Mutational analysis of a minibinder designed against a DUF2314 protein

The target was a DUF2314 domain-containing protein from Chitinophagaceae, possibly a single domain of it. The site considered here was formed mainly by β-strands and adjoining loops, with a mixture of aromatic, polar and charged side chains.

Target sequence: MKKTLLFILILGLLFSCEDRSAATEYKWERDSNTRAIRTTDQAYLYSVSKAQAELATFTSIFSQRHDSLDFYIKASFTDENGTEHMWVDVYSILKDTAFGTLGNDAIKVKYLQFGDSVNIALNKIEDFTIYKNDSVIAGDFLNQALSK

Starting design, a helical minibinder of 94 residues: MSEKDERLSKKERLAIAAARFVNEQVGLTSREGFKLLKALAEAKGLKEAEEVMEEFVKKLEKKRGKENKEFLDGLREYFVKYLKENGFEDLLKE

Here is the predicted structure of the unmutated complex.
Amino acid sequence: MKKTLLFILILGLLFSCEDRSAATEYKWERDSNTRAIRTTDQAYLYSVSKAQAELATFTSIFSQRHDSLDFYIKASFTDENGTEHMWVDVYSILKDTAFGTLGNDAIKVKYLQFGDSVNIALNKIEDFTIYKNDSVIAGDFLNQALSK
Amino acid sequence: MSEKDERLSKKERLAIAAARFVNEQVGLTSREGFKLLKALAEAKGLKEAEEVMEEFVKKLEKKRGKENKEFLDGLREYFVKYLKENGFEDLLKE
Repeated sequence: MKKTLLFILILGLLFSCEDRSAATEYKWERDSNTRAIRTTDQAYLYSVSKAQAELATFTSIFSQRHDSLDFYIKASFTDENGTEHMWVDVYSILKDTAFGTLGNDAIKVKYLQFGDSVNIALNKIEDFTIYKNDSVIAGDFLNQALSK
Repeated sequence: MSEKDERLSKKERLAIAAARFVNEQVGLTSREGFKLLKALAEAKGLKEAEEVMEEFVKKLEKKRGKENKEFLDGLREYFVKYLKENGFEDLLKE
């Protein structure tokens, strides 16, 4: 197996076991002395909450977008094999729906391929990230939660 | 799946095929995949797409500290094989 396939499989296994897991004790930077806290359930819920609370910021910046900005959202995709959380490169927002392309192949949800067009209801967005060139300028709430 | 492919231009199908090929060979984060796909969207044909892939992979492997000279040297041949094996053989006729 290639290293990338093994890495993807490990991430899939971690998500599959996560509901009872304290495997990722994280949040080292909150006050420099804080032990890692229980992670992906809490960190994920934080991410969803912040993304939804800050959604107007995302759509406002998107409405004034230019070529130096990249807009990504994270959403769930489900089939008979399970649920997978994937980043989407957003190229359009109409009413309550974002339209974008996938930047990777799914591991579990086999109908999804790199480059596929997908649509995501805005109220289902679980995280977002806005880049200006190579710098995050907004969002990335899961990483914020995991780093603090 | 094939219906979706039929609606895409030959240029778009080439960019997607090339990005998938690289992802399968070296593994990409979503950000890396997005950047590669955007670079490939500018390629005008097979030769330019191969050049984009080679440059991208070379930079990526150097950044990762894992240069694979065999893969880089054979990339074009492996890509042609990938296209034939994955339903993109029409892209070889530029």

All structures and binding outcomes described here were computed, and none was measured. In each trial a script mutated the best design so far, called the parent. The starting design could not be placed reliably on the target. Below, target residues are labelled as such, and all others belong to the binder.

(1) Ala19Lys and Val26Ile in helix 1 were combined with Leu28Thr in the following loop, none at a position with defined contacts. The set was predicted to weaken binding. The variant also lacked a reliable placement, so no contact could explain the result.

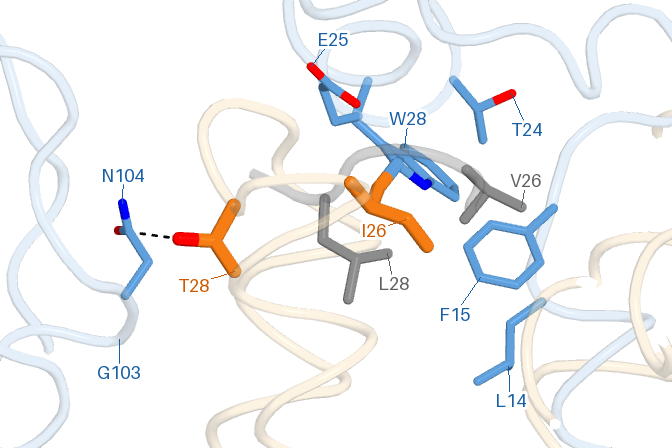
Leu28Thr and Val26Ile near target Trp28, Gly103 and Asn104, with the parent overlaid on the new pose, old side chains in gray, new ones in orange and target residues in blue. These views use one predicted model apiece and draw its polar contacts as dashes; some don't hold up in repeat predictions, and the text doesn't count them.

(2) Arg20Gln in helix 1, Gly27Thr in the loop and Leu37Ile in helix 2 likewise replaced residues without known partners. A predicted loss followed. Removing a charge and adding two β-branched side chains left the binding mode unresolved.

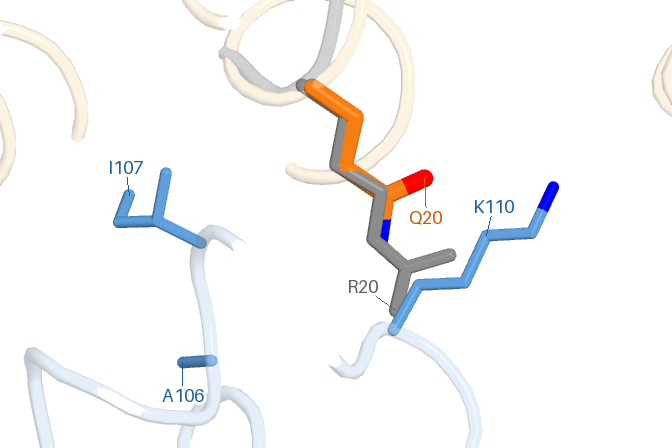
Arg20Gln near target Ala106, Ile107 and Lys110, with the parent overlaid.

(3) Arg20Trp and the loop mutation Lys66Gln exchanged two positive charges for an aromatic ring and an amide. The pair was predicted to diminish binding. Although tryptophan often anchors interfaces, no dependable complex emerged.

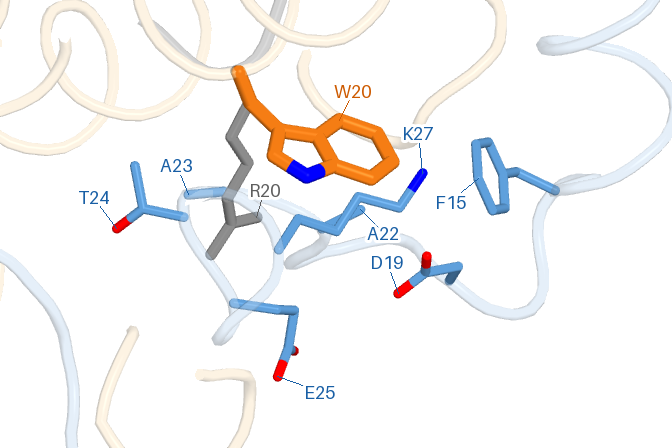
Arg20Trp near target Phe15, Asp19 and Glu25, with the parent overlaid.

(4) Arg31Pro replaced a long, basic side chain near the start of helix 2 with a rigid ring. This was a predicted loss. The placement remained uncertain, so the effects of lost charge and a constrained backbone could not be separated.

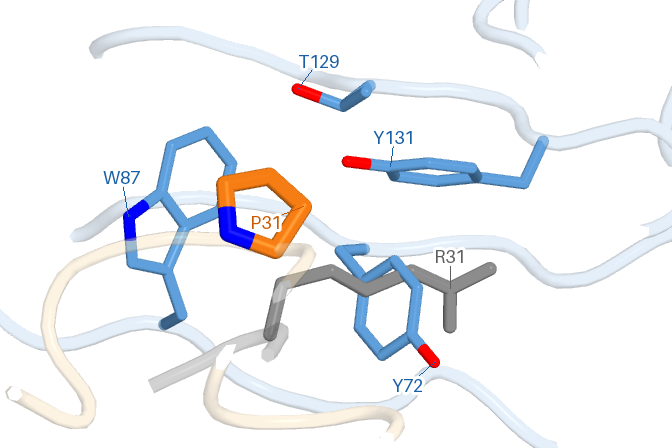
Arg31Pro near target Tyr72, Trp87, Thr129 and Tyr131, with the parent overlaid.

(5) Arg20Val, Thr29Val and Phe34Val put valine into helix 1, the loop and helix 2, respectively. Binding was predicted to weaken, and there was no trustworthy interface from which to infer a cause.

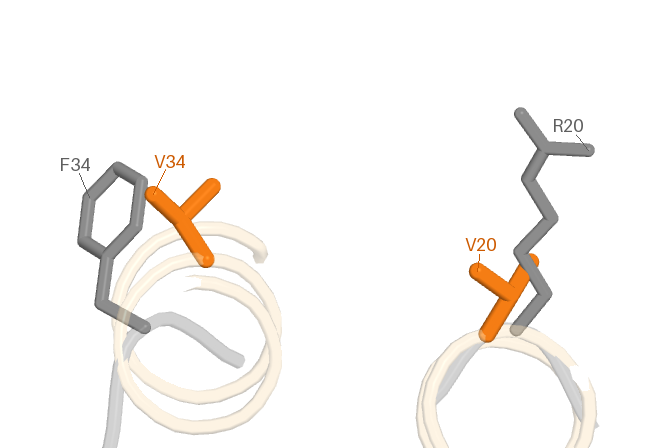
Phe34Val and Arg20Val, with the parent overlaid and no target residue near enough to draw.

(6) Ser30Asn and Arg31Ala altered the beginning of helix 2, which had no established partners. They were predicted to diminish binding, again without an interpretable complex. The starting design remained the parent.

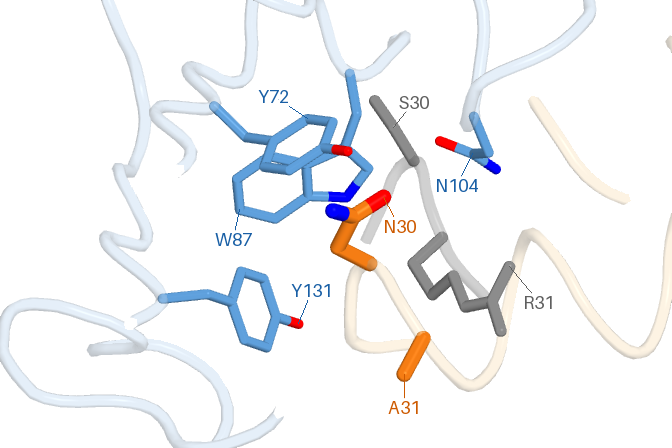
Arg31Ala and Ser30Asn near target Tyr72, Trp87, Asn104 and Tyr131, with the parent overlaid.

(7) Phe34Ser in helix 2 was paired with Lys66Val in a loop, neither original residue having defined contacts. The pair was predicted to strengthen binding and was carried forward. The binder now had a credible placement, with Ser34 resting against target Tyr72 and Asp89, while Val66 made no persistent contact. The smaller residue at position 34 probably let the helix settle onto the strands, although neither mutation was tested alone.

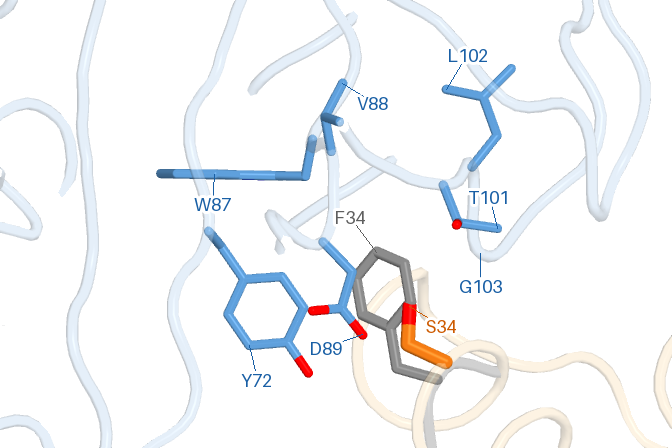
Phe34Ser among target Tyr72, Trp87, Asp89 and Gly103.

(8) Ser30Asp changed a helix 2 residue that only grazed target Trp87, Gly103 and Asn104. The predicted gain was large, and the variant became the parent. Asp30 formed a salt bridge with target Arg35, lay against target Trp87 and hydrogen-bonded to its backbone. It also made a backbone hydrogen bond with target Asp31, despite their like charges. As the binder shifted, Arg31 left target Asp70, Tyr131 and Asn133 to pack against target Trp87, hydrogen-bond to target Thr129 and pair with target Asp140. One carboxylate thus appeared both to supply an anchor and to reposition its neighbour.

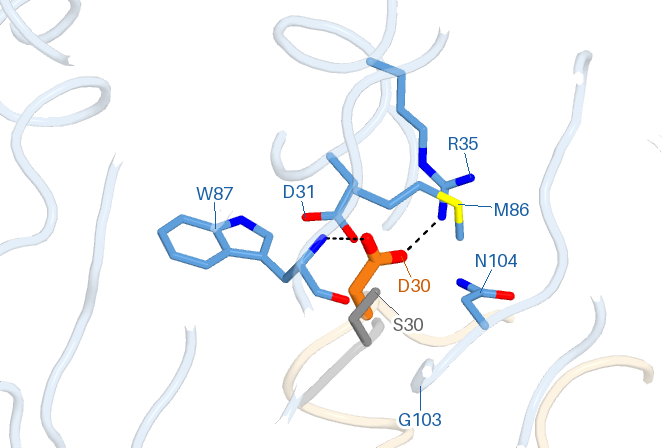
Ser30Asp among target Asp31, Arg35, Trp87 and Asn104.

(9) Lys38Arg replaced a helix 2 lysine that formed salt bridges with target Asp70 and Asp89 and packed against the latter. Predicted binding was essentially unchanged, and the parent was retained. In a shifted pose, arginine kept both bridges and added packing against target Asp70, suggesting that either cation suited this acidic pair.

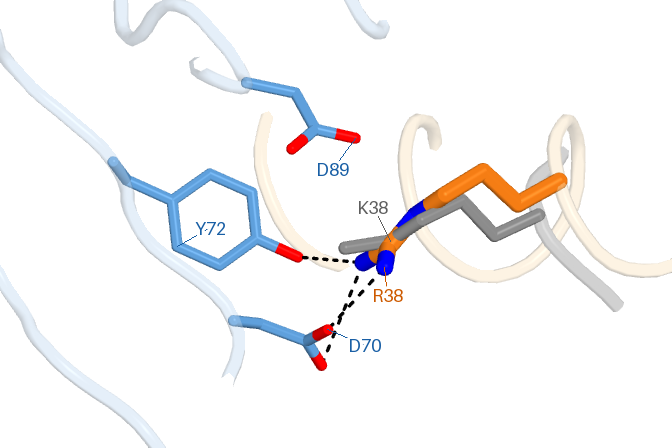
Lys38Arg beside target Asp70, Tyr72 and Asp89.

(10) Arg20Asp reversed the charge of a helix 1 residue that lay against target Phe114. It was predicted to weaken binding severely. The binder could no longer be placed with confidence, plausibly because aspartate lacked arginine's long packing surface and was repelled by nearby target Asp105 and Asp116.

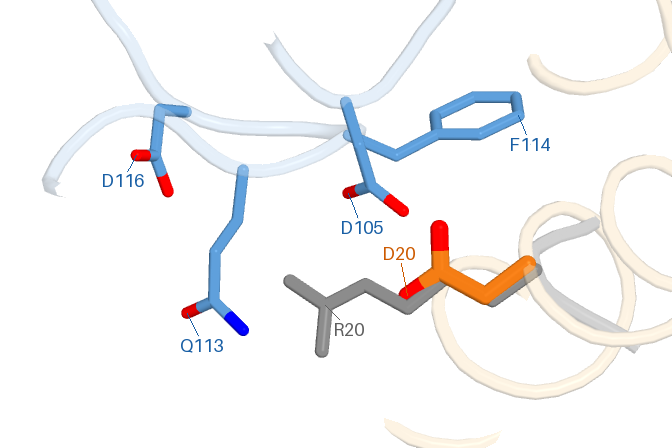
Arg20Asp, overlaid on the parent's pose, near target Asp105, Gln113, Phe114 and Asp116.

(11) Lys38Arg, at the position bridging target Asp70 and Asp89, was joined by Glu67Pro and Leu92Glu, at loop positions without stable target contacts. The combination gave a predicted loss. Arg38 kept both bridges, and the shifted binder added hydrogen bonds from Asp30 to target Asn104 and from Ser34 to the backbone of target Gly103, plus a salt bridge from Lys35 to target Asp70. These contacts did not explain the loss, though trial 9 pointed to the loop mutations as the likelier cause.

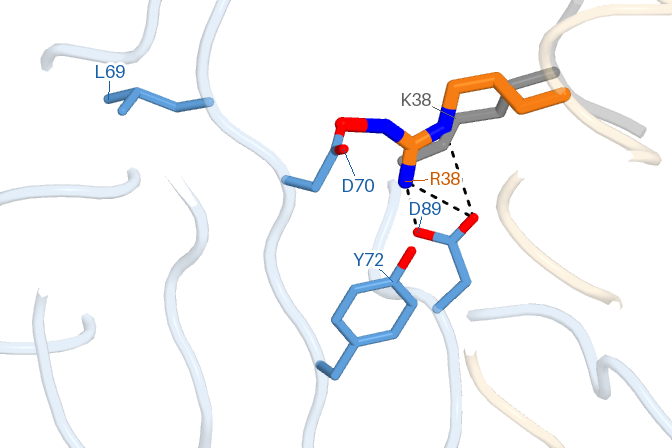
Lys38Arg beside target Leu69, Asp70, Tyr72 and Asp89.

(12) Lys38Arg was next combined with Ala19Gly and Glu61Gln. Lys38 had bridged the same target aspartates, Ala19 had packed against target Phe114, and Glu61 in helix 3 had no lasting partner. The set was predicted to boost binding, and all three mutations were kept. Arg38 packed against and bridged both aspartates, Gly19 scarcely reached target Phe114, and Gln61 remained uninvolved. The binder moved, bringing Lys4 against target Asp116 and giving Asp30 a hydrogen bond to target Asn104. Since Lys38Arg alone had been neutral, removing the methyl group at position 19 may have eased the fit, but this was not isolated.

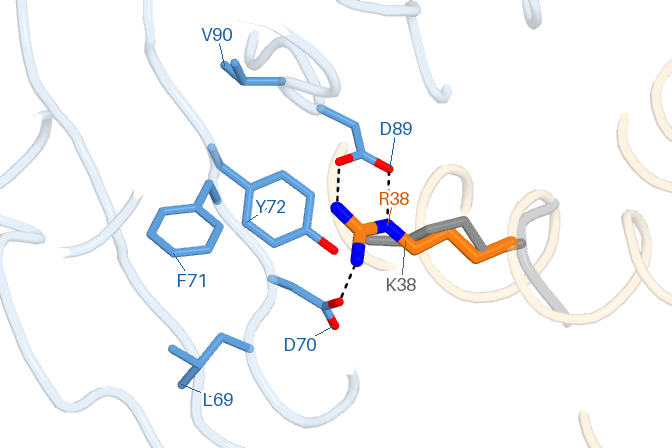
Lys38Arg among target Asp70, Phe71, Tyr72 and Asp89.

(13) Asn23Leu, Asp30Glu and Lys35Ser were introduced together. Asn23 in helix 1 had hydrogen-bonded to target Asn104 and touched target Phe114, Asp30 had engaged target Arg35, Trp87 and Asn104, and Lys35 in helix 2 had contacted target Tyr131 and the backbone of target Asn133. A large predicted loss resulted. Leu23 still packed, and Glu30 kept the salt bridge, but neither hydrogen-bonded to target Asn104. Ser35 merely brushed target Tyr72, and Arg20 lost its hydrogen bond to the backbone of target Phe114. Erosion of this polar network was a likely cause, though no single mutation could be blamed.

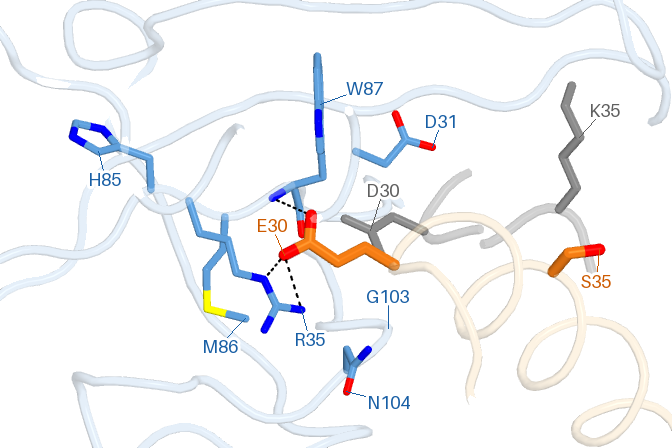
Asp30Glu and Lys35Ser, with target Asp31, Arg35, Trp87 and Asn104.

(14) Gln25Lys added a charge at a helix 1 position with no sustained target contact. The prediction was about the same as for the parent, which was kept. Lys25 found no partner either. Lys4 lost its packing and salt bridge with target Asp116 as the binder shifted, suggesting that this contact was dispensable.

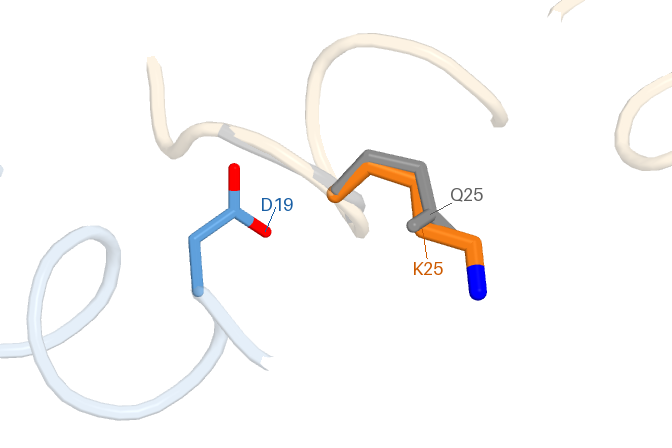
Gln25Lys near target Asp19, with the parent overlaid.

(15) Lys4Ala accompanied the reversions Gly19Ala and Ser34Phe. Lys4, in a loop, had engaged target Tyr111 and Asp116, Gly19 had lightly touched target Phe114, and Ser34 had rested against target Tyr72 and Asp89. Binding was predicted to diminish sharply. Ala4 lost its partners, Ala19 regained its packing, and Phe34 spread across target residues including Tyr72, Trp87 and Leu102. However, Asp30 lost its hydrogen bond to target Trp87, and Arg31 moved from target Trp87 and Thr129 toward target Asp70 and Tyr131. The bulky ring probably displaced these anchors, consistent with trial 7, although the other mutations may have contributed.

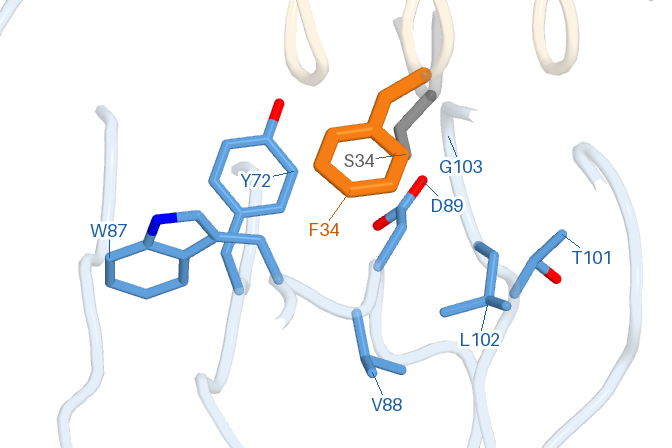
Ser34Phe among target Tyr72, Trp87, Asp89 and Leu102.

(16) Asp30Ser, Ser34Ile and Lys35Ala all fell in helix 2. Asp30 had held target Arg35, Trp87 and Asn104, Ser34 had met target Tyr72 and Asp89, and Lys35 had reached target Tyr131 and Asn133. The set was predicted to weaken binding greatly. Ser30 made only a hydrogen bond to target Asp31, Ile34 lay against target Asp89, Thr101 and Gly103, and Ala35 had no stable partner. Arg31 again left target Trp87. Trial 8 made loss of the carboxylate a likely contributor, perhaps compounded by bulk at position 34.

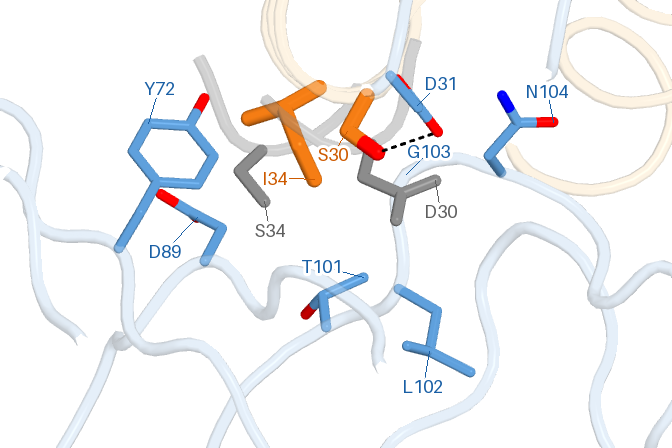
Asp30Ser and Ser34Ile, with target Asp31, Asp89, Thr101 and Gly103.

(17) Arg20Tyr and Arg31Val replaced one arginine in each of the first two helices. Arg20 had packed against target Gln113 and Phe114 and paired with target Asp116, while Arg31 had engaged target Tyr72, Trp87, Thr129 and Asp140. The predicted loss was large, and no reliable complex remained. Presumably neither replacement could match arginine's combination of reach, hydrogen bonding and positive charge, though their separate effects were unknown.

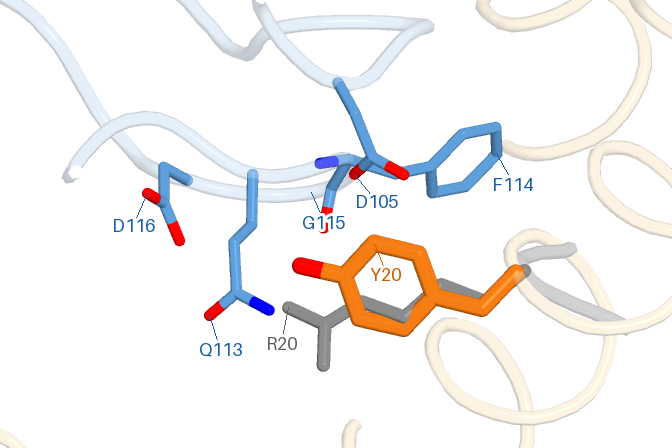
Arg20Tyr, overlaid on the parent's pose, near target Asp105, Gln113, Phe114 and Asp116.

The best design was that of trial 12, which carried Ala19Gly, Ser30Asp, Phe34Ser, Lys38Arg, Glu61Gln and Lys66Val and was predicted to bind far more strongly than the starting design.

Final sequence: MSEKDERLSKKERLAIAAGRFVNEQVGLTDREGSKLLRALAEAKGLKEAEEVMEEFVKKLQKKRGVENKEFLDGLREYFVKYLKENGFEDLLKE

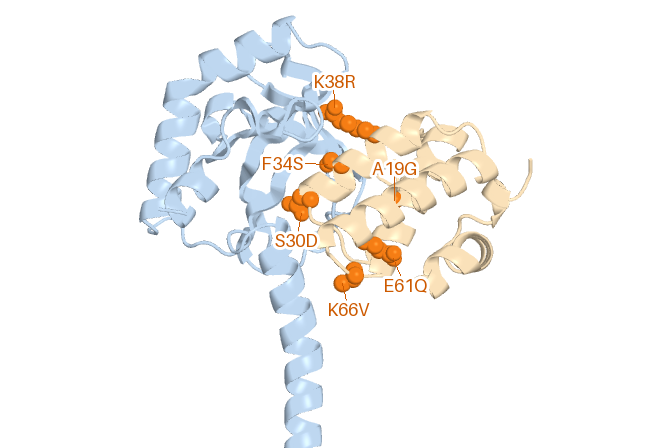
The final complex, with the target in pale blue, the binder in pale orange and side chains that differ from the start as orange spheres.

The predictions favored an interface centred on helix 2. The clearest preference was for aspartate at position 30, facing target Arg35, Trp87 and Asn104. Beside it, they favored arginine at 31, lying across target Tyr72 and Trp87 to reach target Asp140, and a small serine at 34. Lysine at 35 appeared useful against target Tyr131 and Asn133, and either lysine or arginine at 38 complemented target Asp70 and Asp89.

A second patch surrounded target Phe114. Here the predictions favored arginine at 20, paired with target Asp116, and asparagine at 23, hydrogen-bonded to target Asn104. Leu37 added packing against target Phe114, and Leu28 a backbone hydrogen bond with target Asn104. The preferences at 23, 31, 34 and 35 rested largely on combined mutations and were less certain.

The predictions argued against an acid at position 20, bulk at 34, and the removal of polar anchors. Additional contacts did not ensure a predicted gain, particularly when they came at the expense of those made by Asp30 and Arg31.